Scientist: How does a binder grip a patch where greasy side chains sit among lysines, arginines and histidines? That is the problem on this bacterial core-binding (CB) domain-containing protein.

The target is: MESGNATIEPKPQKLLDRVRSAIRLRHYSPRTEEAYVGWIRRFVFFHHKRHPTEMGDAEVRQFLSDLAEKQSVSASTQNQALNALVFLYREVLQLPLGKMEPFVRAKRPKNLPLC

The starting minibinder is: SEEAEMRRLRRILARIVGERAIDMFEDLLEMLPDGGEEIVEENFGYLPEEQREILRRYARLYLRELRRRRQ

A model of the two together, with the target as the first chain:
């Protein structure tokens, strides 16, 4: 007899499908959907291709600090990355980021056009 | 068939590393389809080489099937 665990329910959607579904349920635009997916892929790639459930506050902080310090992204871009990762952990993984220590914030350029 | 081989390899891998680990592996392959070898090395480097090769073979079949579905 197979073990009592042999009856396996249909597997849930894969992570990116769950992300896209959660975005659509909230009526976010397709552009936002692709931006969030892009930020999640970059985050995973940055941390040596680790699964987001194996990462947390420290990894998010490190990624955001790297965006500001080494990639020199705008504050608006860094906030987009933060929003995407908060969304991932809170709305999709249900592993809310805790009391995150400060991360290096991107500076607002003096003359940056608001595009 | 490739589907049957993929199911067979998945069962083997689930016994080695557990169902959750294979679910996470599949998530990573879909997020980073070009990174299969690095995914194995970074997440399963503790395994003997023979078992890592099974993961690589599974990854190739999984990604081939994923590309087929997107066409």
């Amino acid at each position: 007899m197979e073990s009592g665990n042999a009856t396996i329910e249909p597997k849930p959607q894969k992570l990116l499908d769950r992300v896209r579904s959660a975005i659509r349920l909230r009526h976010y635009s397709p552009r936002t959907e692709e931006a969030y997916v892009g930020w999640i892929r970059r985050f995973v790639f940055f941390h040596h291709k680790r699964h987001p459930t194996e990462m947390g506050d420290a990894e998010v902080r490190q990624f955001l600090s790297d965006l500001a310090e080494k990639q020199s992204v705008s504050a608006s871009t860094q906030n987009q990355a933060l929003n995407a990762l908060v969304f991932l952990y809170r709305e999709v993984l249900q592993l809310p980021l805790g009391k995150m220590e400060p991360f290096v914030r991107a500076k607002r350029p003096k003359n940056l056009p608001l595009c | 068939s490739e589907e049957a081989e993929m199911r067979r390899l998945r069962r083997i891998l689930a016994r080695i590393v557990g169902e959750r680990a294979i679910d996470m592996f599949e998530d990573l392959l879909e997020m980073l389809p070009d990174g299969g070898e690095e995914i194995v090395e970074e997440n399963f480097g503790y395994l003997p080489e023979e078992q890592r090769e099974i993961l690589r073979r599974y990854a190739r079949l999984y990604l081939r099937e994923l590309r087929r579905r997107r066409q």

Colleague: It has to cover the nonpolar surface while accommodating the charges around it. All the structures and outcomes here are computed predictions rather than measurements.

Scientist: In binder helix 2, Met31 lies against target Leu15, Leu16 and Val44, with a backbone hydrogen bond to Arg41. What does Met31Ile do?

Colleague: The design ranks far higher, and the edit is kept. Ile31 trades the Leu15 contact for packing against Arg41, and binder Glu30 gains a backbone bond to that arginine. A compact, branched side chain probably fits better.

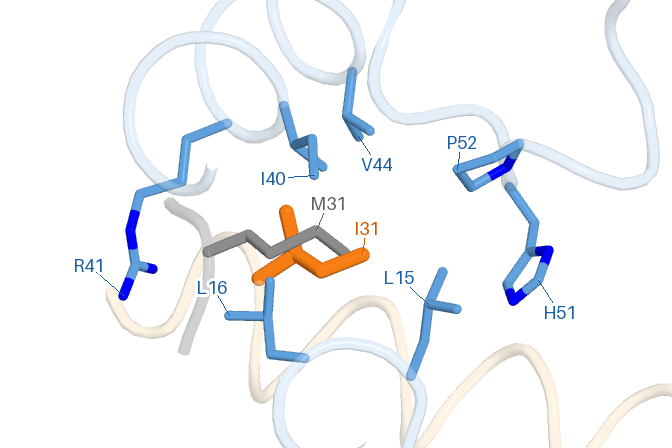
Met31Ile, with the old side chain gray, the new one orange, and target residues including Leu16, Arg41 and Val44 blue. Dashes in these pictures mark polar contacts in a single prediction; the description keeps to bonds found in a majority of the models.

Scientist: Asn43, in binder helix 3, hydrogen-bonds to the backbone of target Lys49. What about Asn43His?

Colleague: Predicted binding is weaker. Histidine keeps the bond and adds packing against target Lys49 and Arg50, so the contacts don't explain the loss.

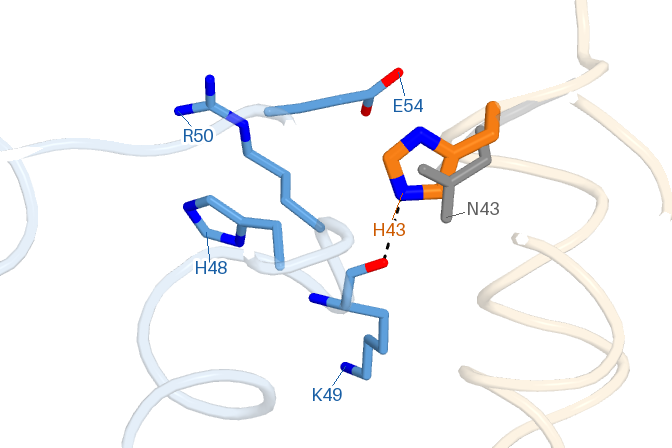
Asn43His beside target Lys49 and Arg50.

Scientist: And Arg20Gln/Glu38Gln? Binder Arg20 has no stable target contact, while Glu38 rests against target Lys49.

Colleague: That design ranks lower, although Gln38 hydrogen-bonds to Lys49 and binder Leu32 gains contact with target Arg41. Losing a negative charge near lysine may hurt, but neither edit is isolated.

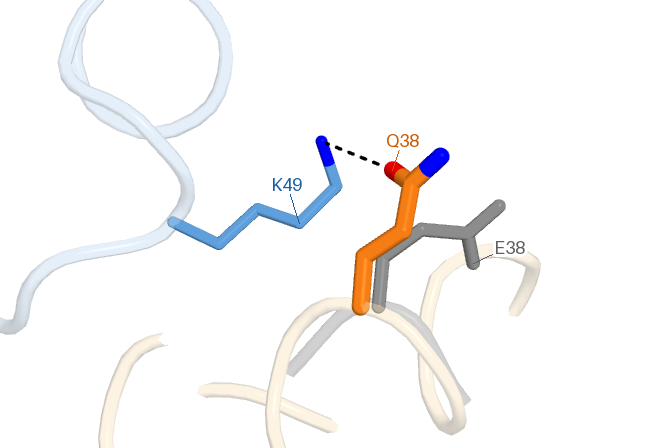
Glu38Gln beside target Lys49.

Scientist: Binder Glu30 touches target Lys14 and sits near the like-charged Asp17. How does Glu30Asp fare?

Colleague: It ranks about level and isn't kept. The shorter acid makes the same contacts, though binder Asp23 loses its salt bridge to Lys14.

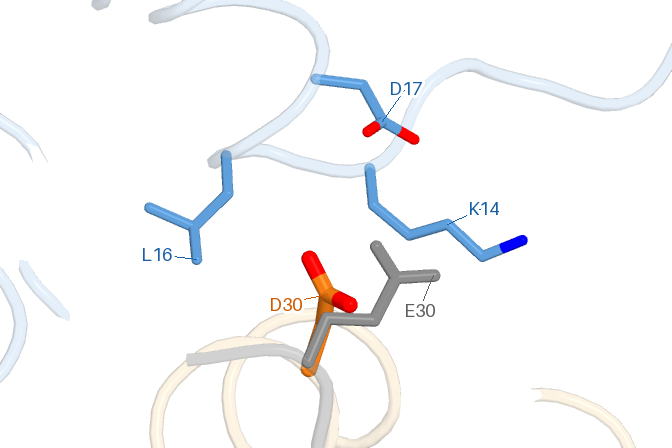
Glu30Asp near target Lys14 and Asp17.

Scientist: Binder Leu28 nestles against target Lys49, Arg50 and His51. What follows from Leu28Gln?

Colleague: Binding is less likely, by the model. Glutamine bonds to the Lys49 backbone but packs only against His51, and binder Asp23 loses its salt bridge. The new bond apparently doesn't repay the lost nonpolar contact.

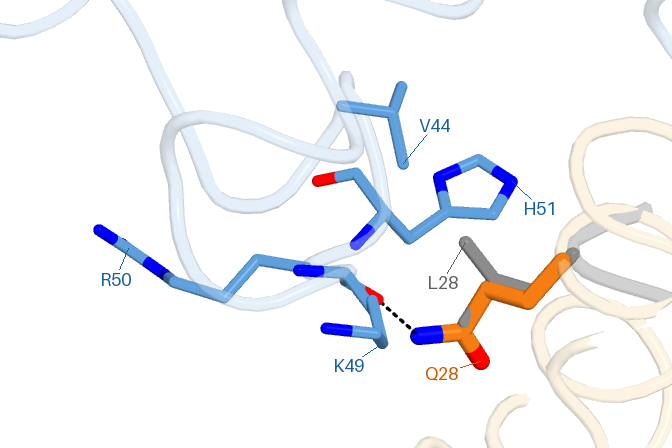
Leu28Gln with target Lys49, Arg50 and His51.

Scientist: What if Asn43Glu replaces the amide that bonds to target Lys49's backbone?

Colleague: The design ranks far lower. The bond disappears, and the new acid sits near target Glu54. Glutamate cannot donate a hydrogen bond as asparagine can, and repulsion probably adds to the cost.

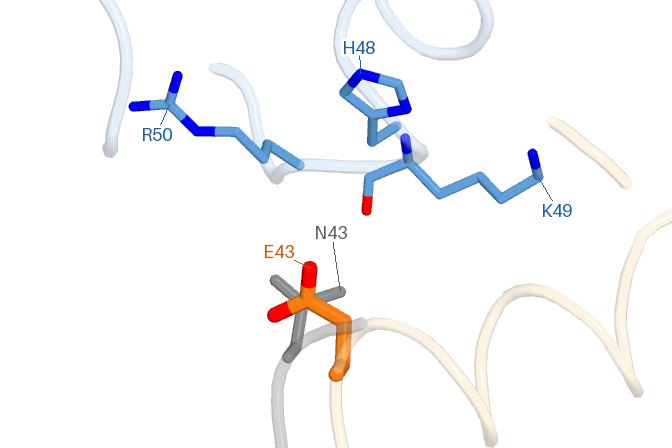
Asn43Glu near target His48, Lys49 and Arg50.

Scientist: Tyr62, in binder helix 4, only grazes target Lys14. What happens with Tyr62His?

Colleague: By the model, binding is far less likely, and the binder can't be placed reliably. So faint a contact doesn't explain that; perhaps tyrosine supports the binder's own fold.

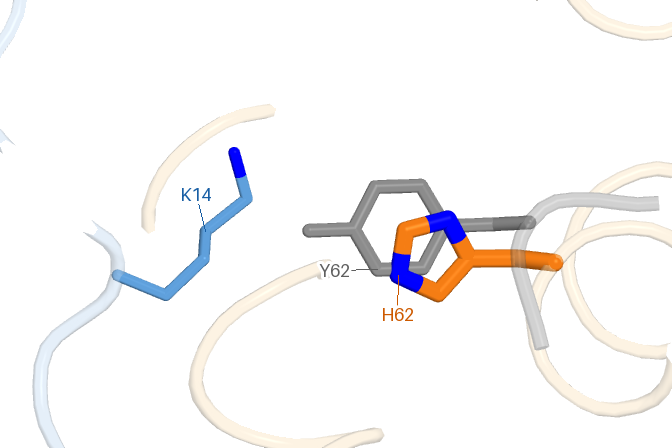
Tyr62His near target Lys14.

Scientist: Arg10, in binder helix 1, is near another positive charge, target Lys11. Does Arg10Glu matter?

Colleague: The rank is essentially unchanged, so Arg10 stays. Glutamate finds no lasting partner, which suggests this charge pairing counts for little.

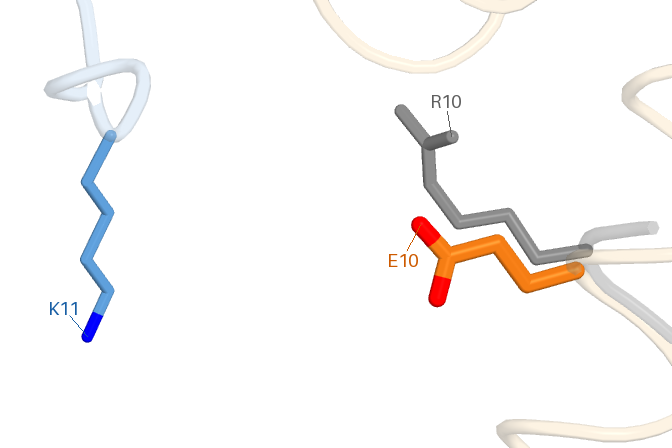
Arg10Glu near target Lys11.

Scientist: Met6Glu/Glu50Arg changes binder helices 1 and 4, at positions without steady target contact. What is the result?

Colleague: It is predicted to bind more tightly and becomes the best design so far. Neither new residue holds onto the target, so the contacts offer no explanation, and neither edit can take the credit alone.

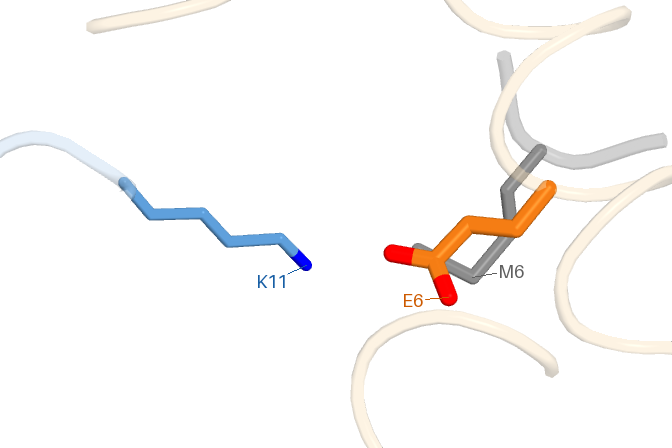
Met6Glu with target Lys11.

Scientist: Binder Asp23 now has a backbone hydrogen bond with target Lys14, and Ile31 meets target Leu16, Arg41 and Val44. What about Asp23Ser/Ile31Phe?

Colleague: Predicted binding is much weaker. Ser23 hydrogen-bonds to Lys14, while Phe31 packs against target Leu15, Leu16 and Ile40, leaving Val44. The ring may be too bulky, though removing the acid could also contribute.

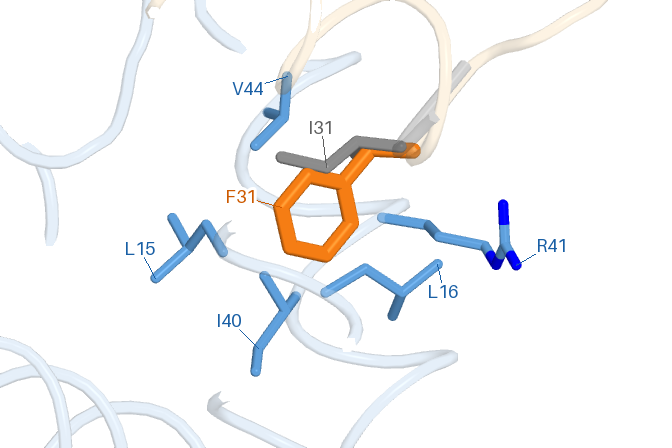
Ile31Phe among target Leu15, Leu16, Ile40 and Val44.

Scientist: Binder Glu30 still sits by target Lys14 and Asp17. How does Glu30Asp do on this newer design?

Colleague: Here it ranks lower. Asp30 keeps the Lys14 contact and is no longer close to Asp17, so the reason is unclear. An edit's effect can evidently depend on the surrounding sequence.

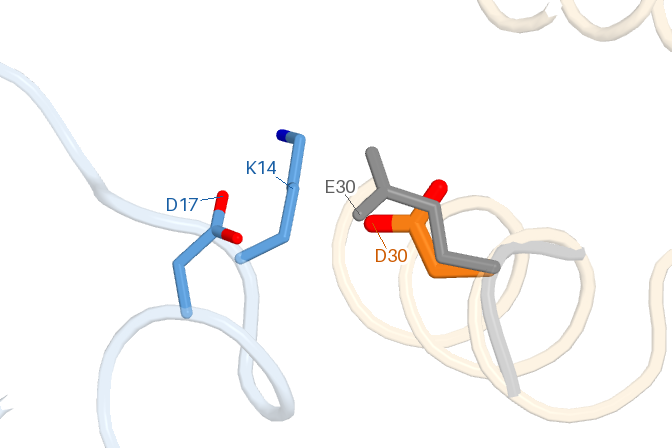
Glu30Asp with target Lys14 and Asp17.

Scientist: Ile39, in binder helix 3, leans on target Lys49. And Ile39Trp?

Colleague: That ranks far lower, with no dependable arrangement of the complex. Tryptophan may simply be too large for the space.

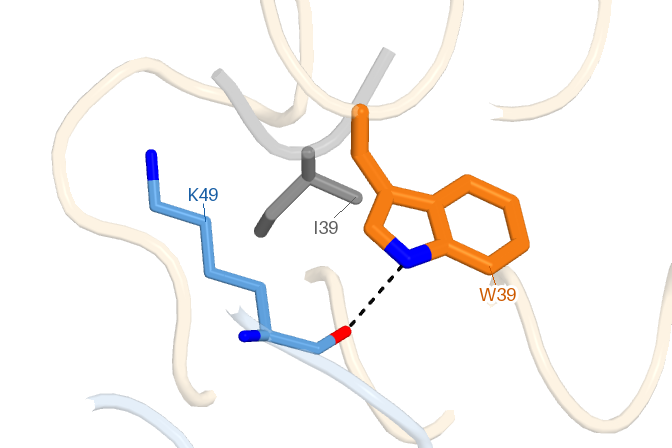
Ile39Trp beside target Lys49.

Scientist: Binder Asp27 touches target Leu15 and His51, hydrogen-bonding to the leucine's backbone and to the histidine. What does Asp27His do?

Colleague: The model finds binding far less likely and settles on no clear placement. A small carboxylate probably bridges those two partners in a way the ring cannot.

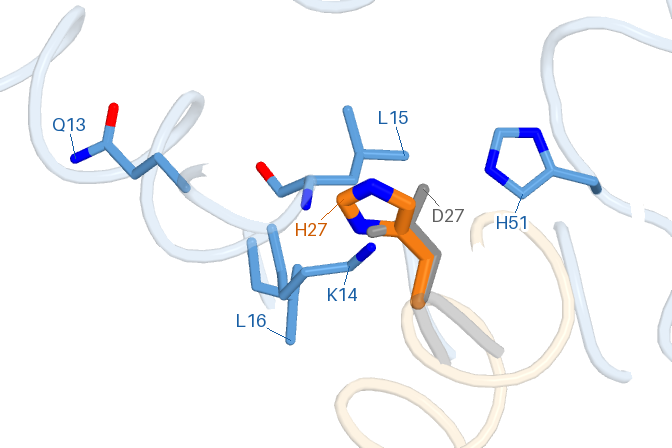
Asp27His laid onto the earlier design's pose, near target Leu15 and His51.

Scientist: Binder Glu42 lies against target His48. How about Glu42Gln?

Colleague: It is predicted to bind more weakly. The contact survives, so the charge may be what matters beside this basic target loop.

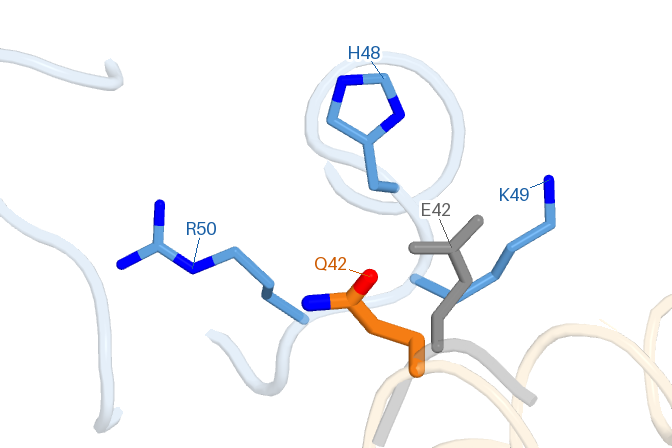
Glu42Gln by target His48, Lys49 and Arg50.

Scientist: Binder Glu30 touches target Lys14, and binder Tyr62 brushes it. What comes of Glu30His/Tyr62Lys?

Colleague: The design ranks far lower, and the binder shifts. His30 now meets target Asp57, Arg61 and Gly98, binder Lys62 has no stable contact, and binder Glu26 loses its salt bridge to Lys14. Losing tyrosine is a plausible cause, given Tyr62His, but either edit could contribute.

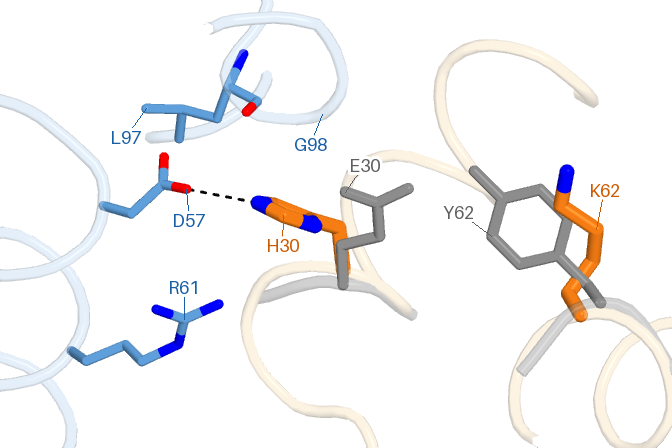
Glu30His/Tyr62Lys, with the old binder laid onto the new pose, near target Asp57, Arg61 and Gly98.

Scientist: Gly35, in the loop between binder helices 2 and 3, has no regular target partner. What about Gly35His?

Colleague: Binding becomes more likely, by the model, making this the best design so far. His35 rests against target Phe45, probably extending the covered surface.

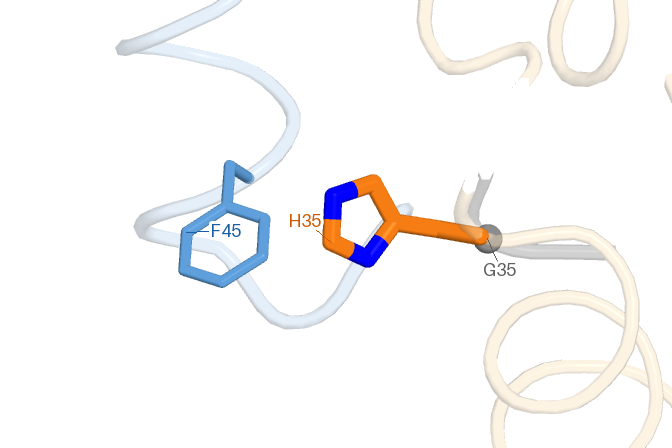
Gly35His beside target Phe45.

Scientist: And Ile31Gln, where isoleucine contacts target Leu16, Arg41 and Val44?

Colleague: Predicted binding is far weaker, and the placement is uncertain. Burying a polar amide on that greasy patch is probably costly.

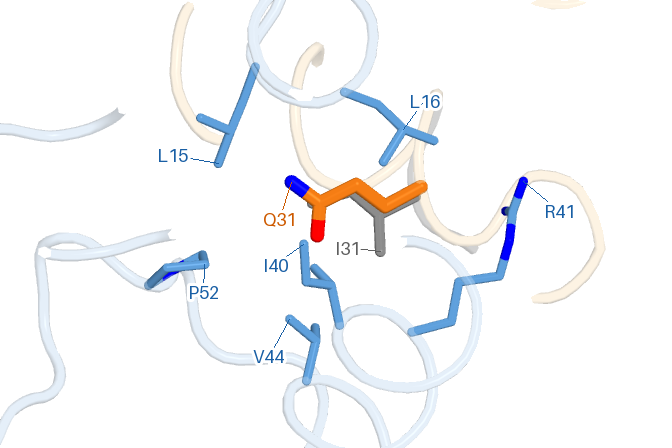
Ile31Gln laid onto the earlier design's pose, among target Leu16, Arg41 and Val44.

Scientist: What does Glu30Gln do, removing the charge beside target Lys14 and Asp17?

Colleague: It ranks about the same and isn't kept. Gln30 hydrogen-bonds to target Asp17 and the Leu16 backbone, while a salt bridge to Lys14 passes from binder Asp23 to Asp27. These changes may offset one another.

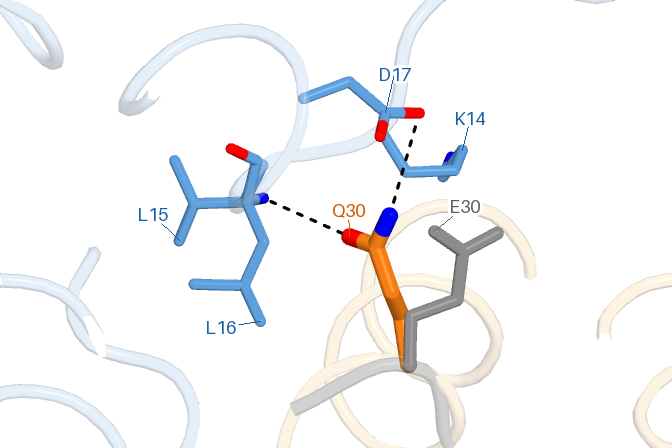
Glu30Gln with target Lys14, Leu16 and Asp17.

Scientist: Which design is best overall?

Colleague: The one carrying Met6Glu/Met31Ile/Gly35His/Glu50Arg, which ranks far above the start and has a confidently predicted interface.

Its sequence is: SEEAEERRLRRILARIVGERAIDMFEDLLEILPDHGEEIVEENFGYLPERQREILRRYARLYLRELRRRRQ

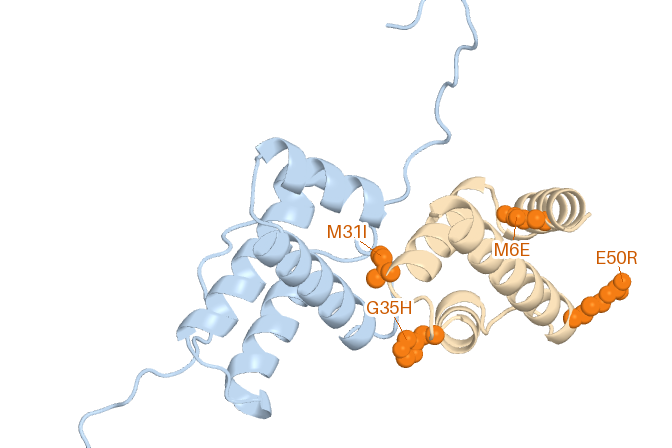
The final complex, with the target pale blue, the binder pale orange, and side chains that differ from the start as orange spheres.

Scientist: So what does this target want from a binder?

Colleague: The predictions favor a nonpolar center of moderate bulk. That means binder Ile31 against target Leu16 and Val44, with binder Leu28, Leu32 and Ile39 around target Lys49, and binder His35 reaching target Phe45.

Around that center they favor short hydrogen-bonding side chains: binder Asp27 for target Leu15 and His51, and binder Asn43 for the Lys49 backbone. Acids line the rim, with binder Asp23 and Glu26 facing target Lys14, and binder Glu38 and Glu42 facing target Lys49 and His48. Binder position 30 accepts glutamate or glutamine.

They disfavor glutamine at binder positions 28 and 31, tryptophan at 39, probably a large ring at 31, and an acid at 43. They also favor keeping binder Tyr62, however little of the target it touches.